# Side-chain edits in a nanobody against ribosomal protein uL30

The target was uL30 from Chloroflexota, a protein of the large ribosomal subunit. The site spanned two helical stretches and a neighbouring strand.

Target sequence: MPGSLRVTQTKSTISQIARNRATVRALGLHRIGHTVEVPDNPATRGMVRQVRFLVSVEEVPETNGRTAPKETGRSAPEEKA

Starting nanobody (VHH) sequence: QVQLVETGGGLVQPGGSLRLSCTASGFSLSDNLMNWVRQAPGKGLEWLSGIIGITDITYYADSVKGRFTISRDNAKNTLYLQMNSLQPDDTAVYFCAKMVPREISDYSSRPSPIWGQGTQVTVSS

Backbone model:
Amino acid sequence: MPGSLRVTQTKSTISQIARNRATVRALGLHRIGHTVEVPDNPATRGMVRQVRFLVSVEEVPETNGRTAPKETGRSAPEEKA
Amino acid sequence: QVQLVETGGGLVQPGGSLRLSCTASGFSLSDNLMNWVRQAPGKGLEWLSGIIGITDITYYADSVKGRFTISRDNAKNTLYLQMNSLQPDDTAVYFCAKMVPREISDYSSRPSPIWGQGTQVTVSS
Repeated sequence: MPGSLRVTQTKSTISQIARNRATVRALGLHRIGHTVEVPDNPATRGMVRQVRFLVSVEEVPETNGRTAPKETGRSAPEEKA
Repeated sequence: QVQLVETGGGLVQPGGSLRLSCTASGFSLSDNLMNWVRQAPGKGLEWLSGIIGITDITYYADSVKGRFTISRDNAKNTLYLQMNSLQPDDTAVYFCAKMVPREISDYSSRPSPIWGQGTQVTVSS
């Protein structure tokens, strides 16, 4: 599974030009303090770079082969991993 | 109801061209990152291209850069992929996709990308 970007909005978009507000909306960020996870690809990196003064970014490395976000099946209580 | 419908696939000879279309309903392309991806037989999904609707900023995977062009028509709420210089390795089902970010702090369900049903492109002599 390829990695992802975890993006947190740290500044308001109120004074931003329409292009930057549109990019923040496309990232799914709606208010200061919101954190989203997006796929890591050239498009999402470009978006984050465009609004880098409004957000903070954490690179989340590839998962250990599971992408099921709400996986309560098989081994959910086994926290040793 | 959010829906994406891909059309324009077909059989083409090596070196040929096709233009794929993706019509969106239930949402506007203008505020979204829209993508083209493909899946060759027996392979995983490969991201090809993306466009941010209102800004027309475009992005391409190295494997298609220079041969494929992503574009959109907001009045028709339609995304396009112009594919030139097609080769047999381009044979795949092509999907358009809307990126759906996962909101960590307020998350109560798992969003996934919204996909169309796909359109088959076959490049063969």

Residues are numbered sequentially along each chain, without an antibody numbering scheme. All structures and changes in binding came from computation, and none was measured.

In the starting model, the binder's CDR1, CDR2 and framework Trp47 faced the target helices containing Arg19, Ala22, Pro42 and Met47. CDR3 lay along the target strand from His34 to Pro39. Each variant was made from and compared with the best design up to that point, called the parent sequence.

## R110T

The CDR3 edit R110T was predicted to leave binding about the same. Binder Arg110 had only grazed target Lys70, and threonine found no lasting partner, although binder Trp47 gained a contact with target Ala43. Position 110 seemed too peripheral for its charge or length to matter, and the edit was not kept.

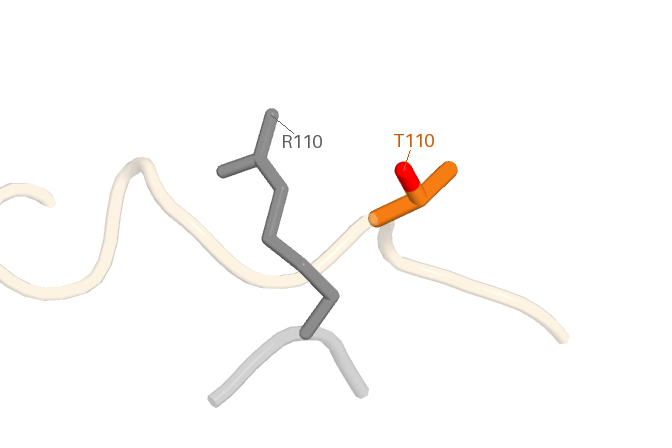
R110T, with no target residue near enough to draw; close-ups show the old side chain in gray, the new in orange and any target residues in blue. Here and below, any dashes link polar atoms that lie close in one sampled model; the text goes by what most predictions agree on, which may be fewer bonds.

## N32Y+I52V+Y59H

The variant N32Y+I52V+Y59H was predicted to bind better and became the parent sequence. In CDR1, Asn32 had brushed target Ala26, whereas Tyr32 made no consistent contact. In CDR2, valine at 52 still met target Met47 despite being one carbon smaller, and histidine at 59 retained target Pro42 and Ala43 but lost Gly46. The binder also moved, and its Asp31 lost a salt bridge to target Arg25. These contacts did not explain the gain, and this comparison alone could not assign it to any one edit.

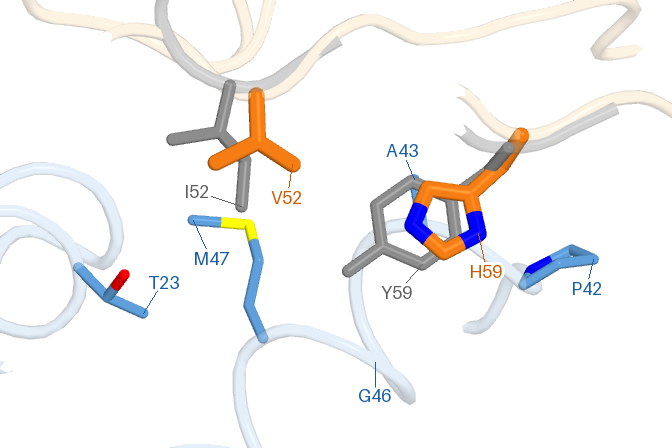
Y59H and I52V with target Thr23, Pro42, Ala43, Gly46 and Met47.

## P101N+R102Y+I104V

With P101N+R102Y+I104V in CDR3, the nanobody was predicted to bind far worse, and the edits were dropped. In the parent sequence, Pro101 nestled among target Leu27, Gly28, Val36 and Val38. Binder Arg102 and Ile104 formed backbone hydrogen bonds with target Glu37 and Thr35, respectively, and the arginine added a salt bridge.

The variant could not be placed reliably, so its contacts were unknown. Putting a polar amide into a nonpolar patch and removing a charge pair could each have been costly, but the effects could not be separated.

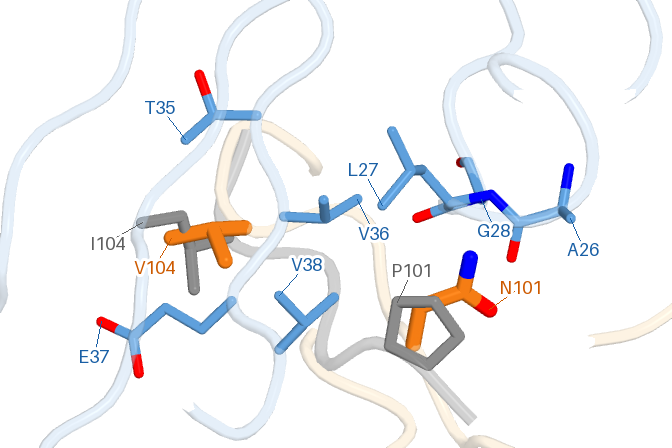
P101N and I104V overlaid on the parent's pose, with target Leu27, Gly28 and Thr35 through Val38.

## H59Y

Restoring tyrosine with H59Y made no appreciable difference to predicted binding. Both rings rested against target Pro42 and Ala43, and tyrosine also reached Gly46. The binder repositioned, bringing its Ile57 against target Arg19. A broader contact surface therefore brought no clear benefit in this background, and His59 stayed.

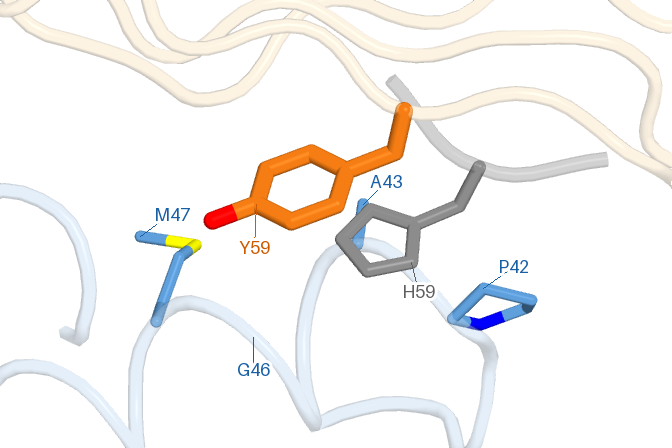
H59Y beside target Pro42, Ala43, Gly46 and Met47.

## R102S

R102S was predicted to bind worse, so arginine was retained. Binder Arg102 had lain against target Glu37 and paired with its negative charge. Serine preserved the backbone hydrogen bond but lost both side-chain interactions, and the binder settled differently. The edit also removed a positive charge from near target Arg6, but any relief of repulsion was apparently worth less than the lost interactions.

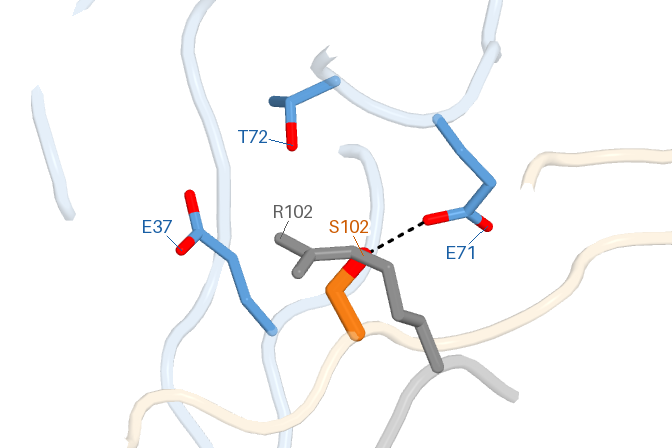
R102S with target Glu37, Glu71 and Thr72.

## I54Y

Predicted binding held about level with the CDR2 edit I54Y. Tyrosine leaned on target Ala22 just as isoleucine had, and found no additional partner. Alanine offers only a methyl group, which may have left little for a larger ring to gain. The parent sequence was unchanged.

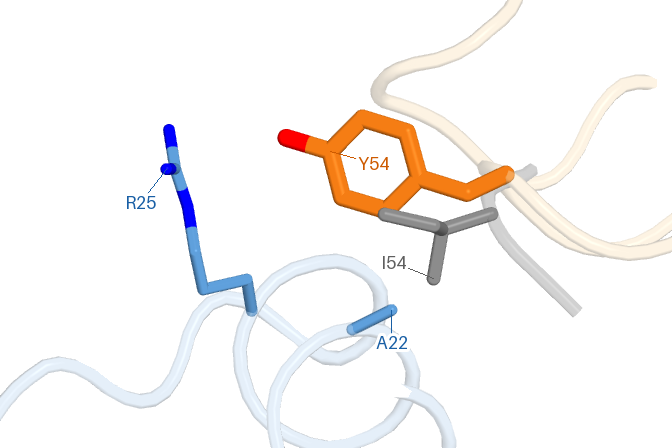
I54Y near target Ala22 and Arg25.

## I54G

At the same position, I54G was predicted to bind better and was carried forward. Glycine kept only a faint contact with target Ala22, but binder Trp47 now met target Ala43, and binder Ile57 met target Arg19. Since two bulky residues had performed alike, removing the side chain or freeing the backbone may have let the surrounding surface fit more closely. An edit can give up a local contact and still help the interface as a whole.

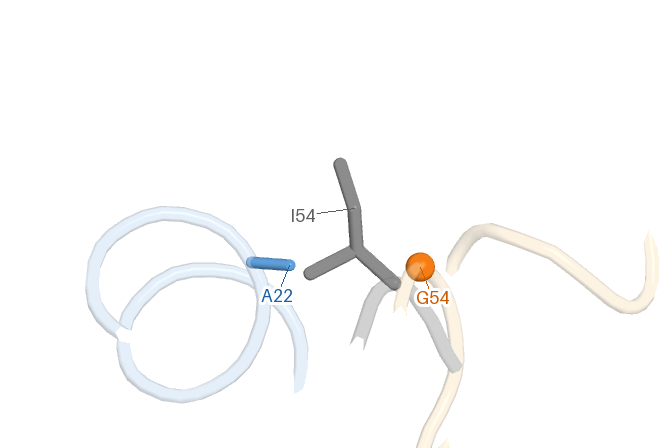
I54G next to target Ala22.

## G53Y

One residue earlier, G53Y was predicted to bind far worse and was discarded. Binder Gly53 had lightly touched target Ala22 and Ala26, while tyrosine only skimmed Ala22. So small a contact change did not account for the loss. Glycine can adopt backbone angles that other residues resist, and the loop may have needed that freedom or lacked room for a ring.

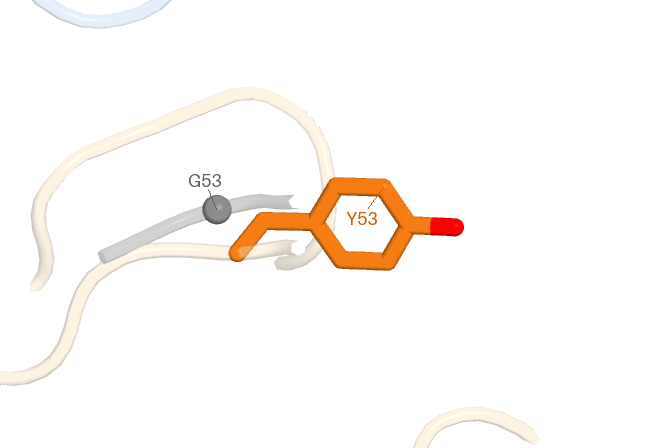
G53Y, with no target residue within drawing distance.

## H59W

The H59W variant was predicted to bind about as well as the parent sequence. Binder His59 by now touched target Pro42, Ala43 and Gly46, and tryptophan extended that patch to Met47. Meanwhile, binder Thr55 lost its contact with target Arg19. The gain and loss may have offset each other, and histidine remained.

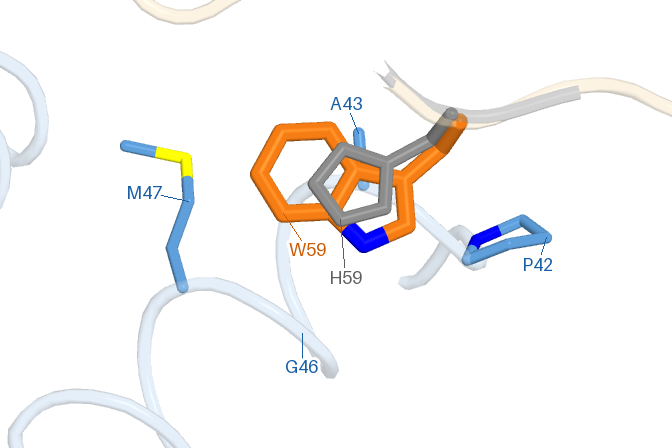
H59W against target Pro42, Ala43, Gly46 and Met47.

## H59Y in the Gly54 background

With Gly54 now in the binder, H59Y was predicted to bind better and entered the parent sequence. Tyrosine covered target Pro42, Ala43 and Gly46, as histidine had, and added a hydrogen bond to the Gly46 backbone. A glycine leaves the main chain of a helix exposed, which suits a flat ring tipped with a hydroxyl.

That bond had been absent when the same edit was neutral. The two backgrounds differed only by I54G, suggesting that this edit let tyrosine reach a more useful position.

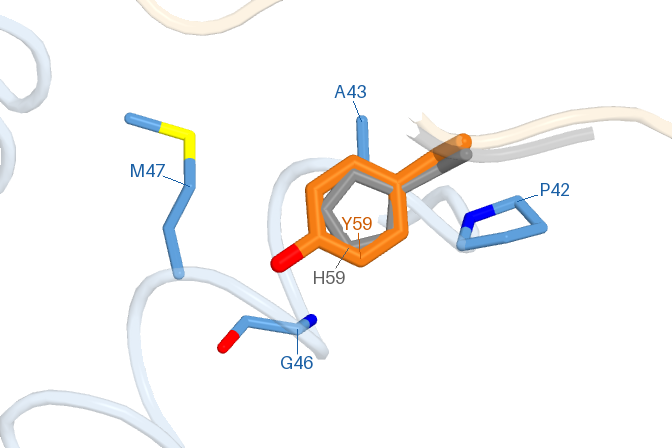
H59Y in the Gly54 background, with target Pro42, Ala43, Gly46 and Met47.

## V52I+I57S+I104G

The combination V52I+I57S+I104G was predicted to bind far worse and was set aside. Binder Ile52 touched target Thr23 and Met47, as valine had, while binder Ser57 replaced packing against target Arg19 with a hydrogen bond. Binder Ile104 had contacted target Arg6, Thr35 and Glu37, but glycine made only a glancing contact with Thr35 and lost the backbone hydrogen bond to it. The binder also changed position. A looser hold on the strand was a plausible cause, though no edit was isolated here.

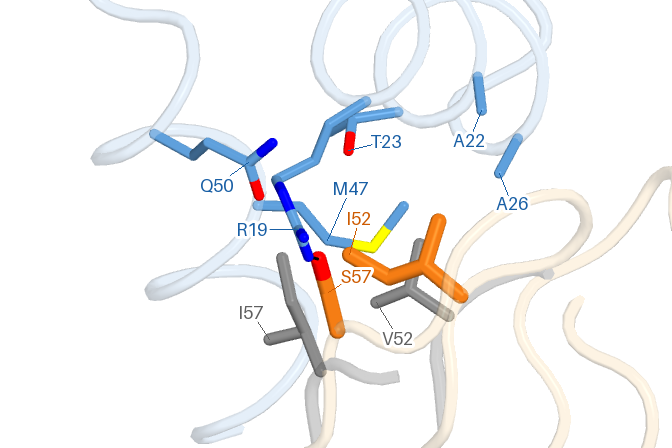
V52I and I57S with target Arg19, Ala22, Thr23, Ala26, Met47 and Gln50.

## D31I+I57S+I104G

For D31I+I57S+I104G, predicted binding was essentially unchanged, and the parent sequence stood. Binder residue 31 remained at the fringe of target Arg25 and Ala26, and binder Ser57 only brushed target Arg19 and Gln50. The nanobody moved, and its Val52 lost contact with target Thr23. Binder Gly104 again gave up side-chain packing, but this time kept the backbone hydrogen bond to target Thr35.

I57S+I104G was thus tolerable in at least one setting. The previous variant's loss may have involved V52I, the broken backbone bond, or both.

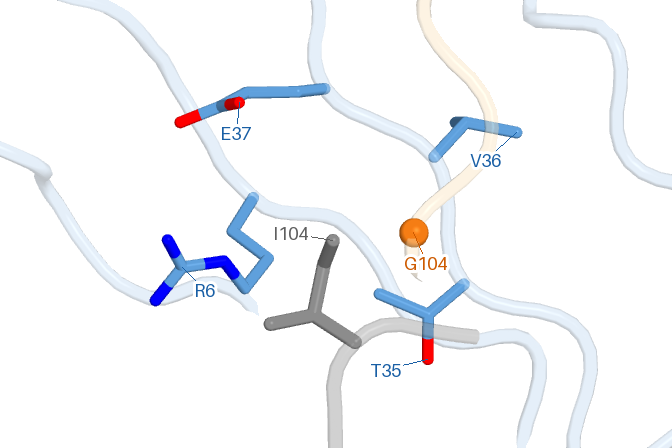
I104G with target Arg6, Thr35, Val36 and Glu37.

## V52I

On its own, V52I was predicted to bind worse, so valine stayed. Both side chains contacted target Thr23 and Met47, but with isoleucine, binder Thr55 parted from target Arg19. The extra carbon may have crowded the space between the helices and nudged CDR2 away. This supported a contribution from I52V to the earlier gain, although the loss was smaller than with V52I+I57S+I104G.

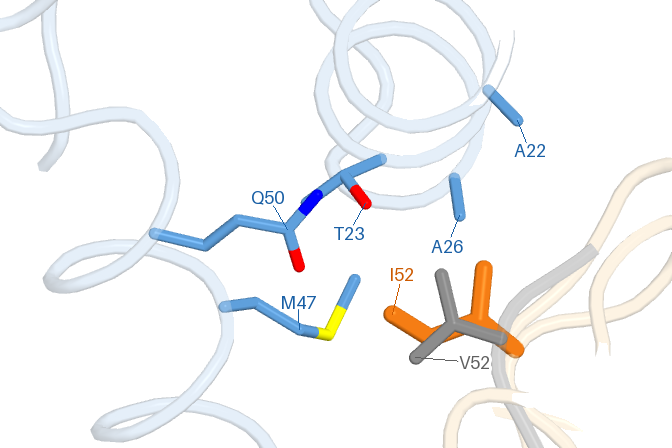
V52I among target Ala22, Thr23, Ala26, Met47 and Gln50.

## Y59N

Y59N gave a variant that was predicted to bind far worse, and it was not adopted. Asparagine still touched target Pro42 and Ala43 but lost both the packing and the hydrogen bond at Gly46. Its amide can form hydrogen bonds, yet it was probably too short to make this one. It also lacked the ring surface shared by histidine, tryptophan and tyrosine.

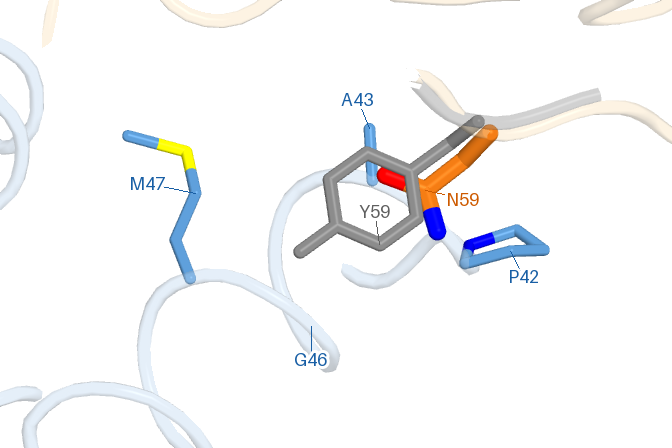
Y59N facing target Pro42, Ala43, Gly46 and Met47.

## I104H

Little changed in predicted binding with I104H. Histidine kept the packing and backbone hydrogen bond at target Thr35 while giving up isoleucine's contacts with target Arg6 and Glu37. Those outer contacts appeared dispensable, consistent with the main chain doing much of the work here. The edit was not carried forward.

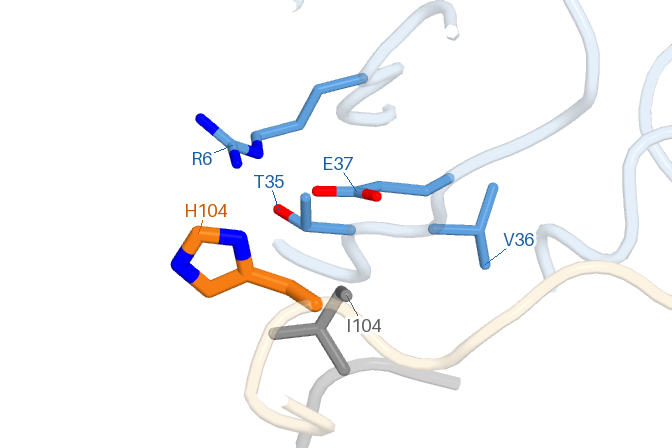
I104H alongside target Arg6, Thr35, Val36 and Glu37.

## I104L

The I104L variant was predicted to bind much like the parent sequence. Leucine, an isomer of isoleucine, reproduced the contacts with target Arg6, Thr35 and Glu37 and the backbone bond to Thr35. The position seemed indifferent to where the side chain branched, and isoleucine was left in place.

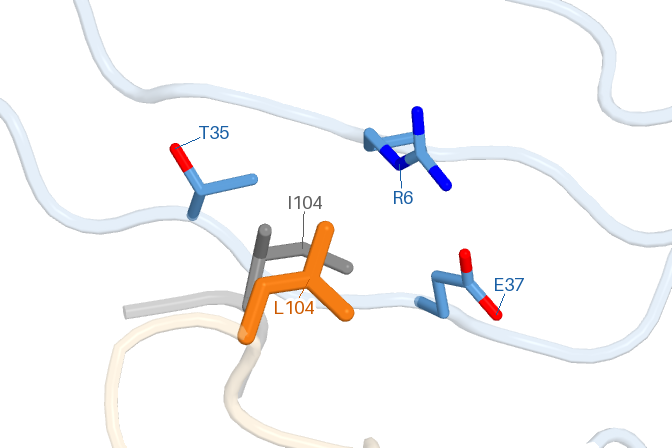
I104L with target Arg6, Thr35 and Glu37.

## T55E+M99Y+P101L

T55E+M99Y+P101L was predicted to bind far worse and was rejected. Binder Thr55 had rested against target Arg19, binder Met99 against target Val38 and Pro39, and binder Pro101 in the patch around target Leu27 and Val36. The variant yielded no trustworthy arrangement, so a charge pair between the new glutamate and target Arg19 could not be assumed. Both variants that could not be placed had lost Pro101, suggesting that its rigid ring helped shape CDR3, but it was never edited alone.

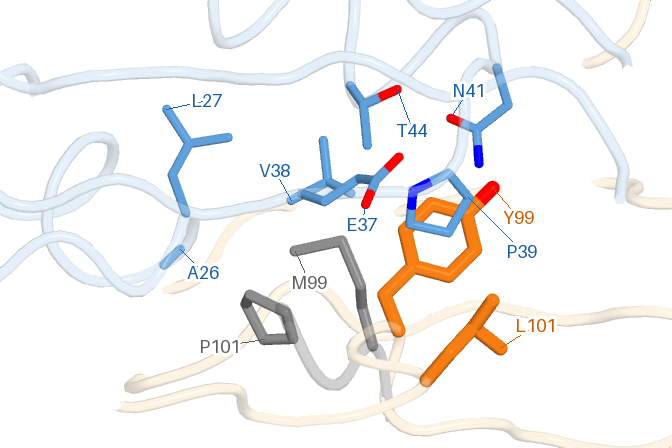
P101L and M99Y overlaid on the parent's pose, with target residues including Leu27, Glu37, Val38 and Pro39.

## The best design: N32Y+I52V+I54G

The best design carried N32Y+I52V+I54G, with position 59 back at its original tyrosine. It was predicted to bind far better than the starting nanobody, and its interface was modelled with confidence.

Final sequence: QVQLVETGGGLVQPGGSLRLSCTASGFSLSDYLMNWVRQAPGKGLEWLSGIVGGTDITYYADSVKGRFTISRDNAKNTLYLQMNSLQPDDTAVYFCAKMVPREISDYSSRPSPIWGQGTQVTVSS

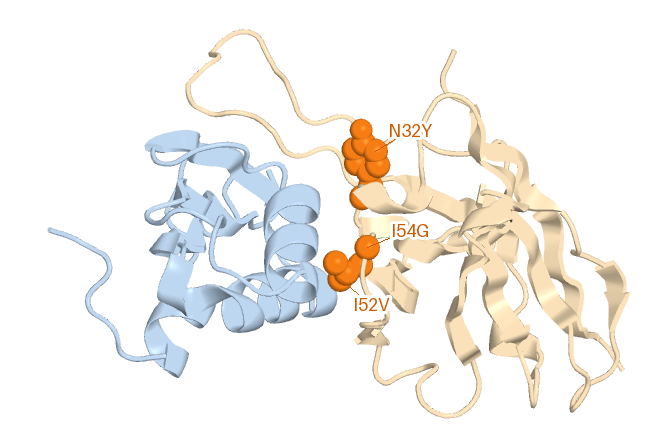
The whole final complex, with the target in pale blue, the binder in pale orange and the side chains that differ from the start as orange spheres.

## What this target wants from a binder

Against the target helices, the predictions favored a compact CDR2 with one well-placed ring. That meant valine at binder position 52 against target Thr23 and Met47, glycines at binder positions 53 and 54, and binder Tyr59 lying over target Pro42 and Ala43 with a hydrogen bond to the Gly46 backbone. Binder Leu33 and Trp47 added nonpolar contacts but were never varied, and the contribution of Tyr32 was unresolved.

Along the target strand, the predictions favored backbone pairing from binder positions 102 and 104, with arginine at 102 to complement target Glu37. The side chain at binder position 104 could vary in those models where its backbone bond survived. Binder Met99 and Pro101 covered nonpolar surface and appeared worth keeping, although the evidence came only from combined edits.

The changes to avoid, by these predictions, were extra bulk at binder positions 52 to 54, a short polar residue at 59 or 102, and combinations that replaced Pro101 along with its neighbours.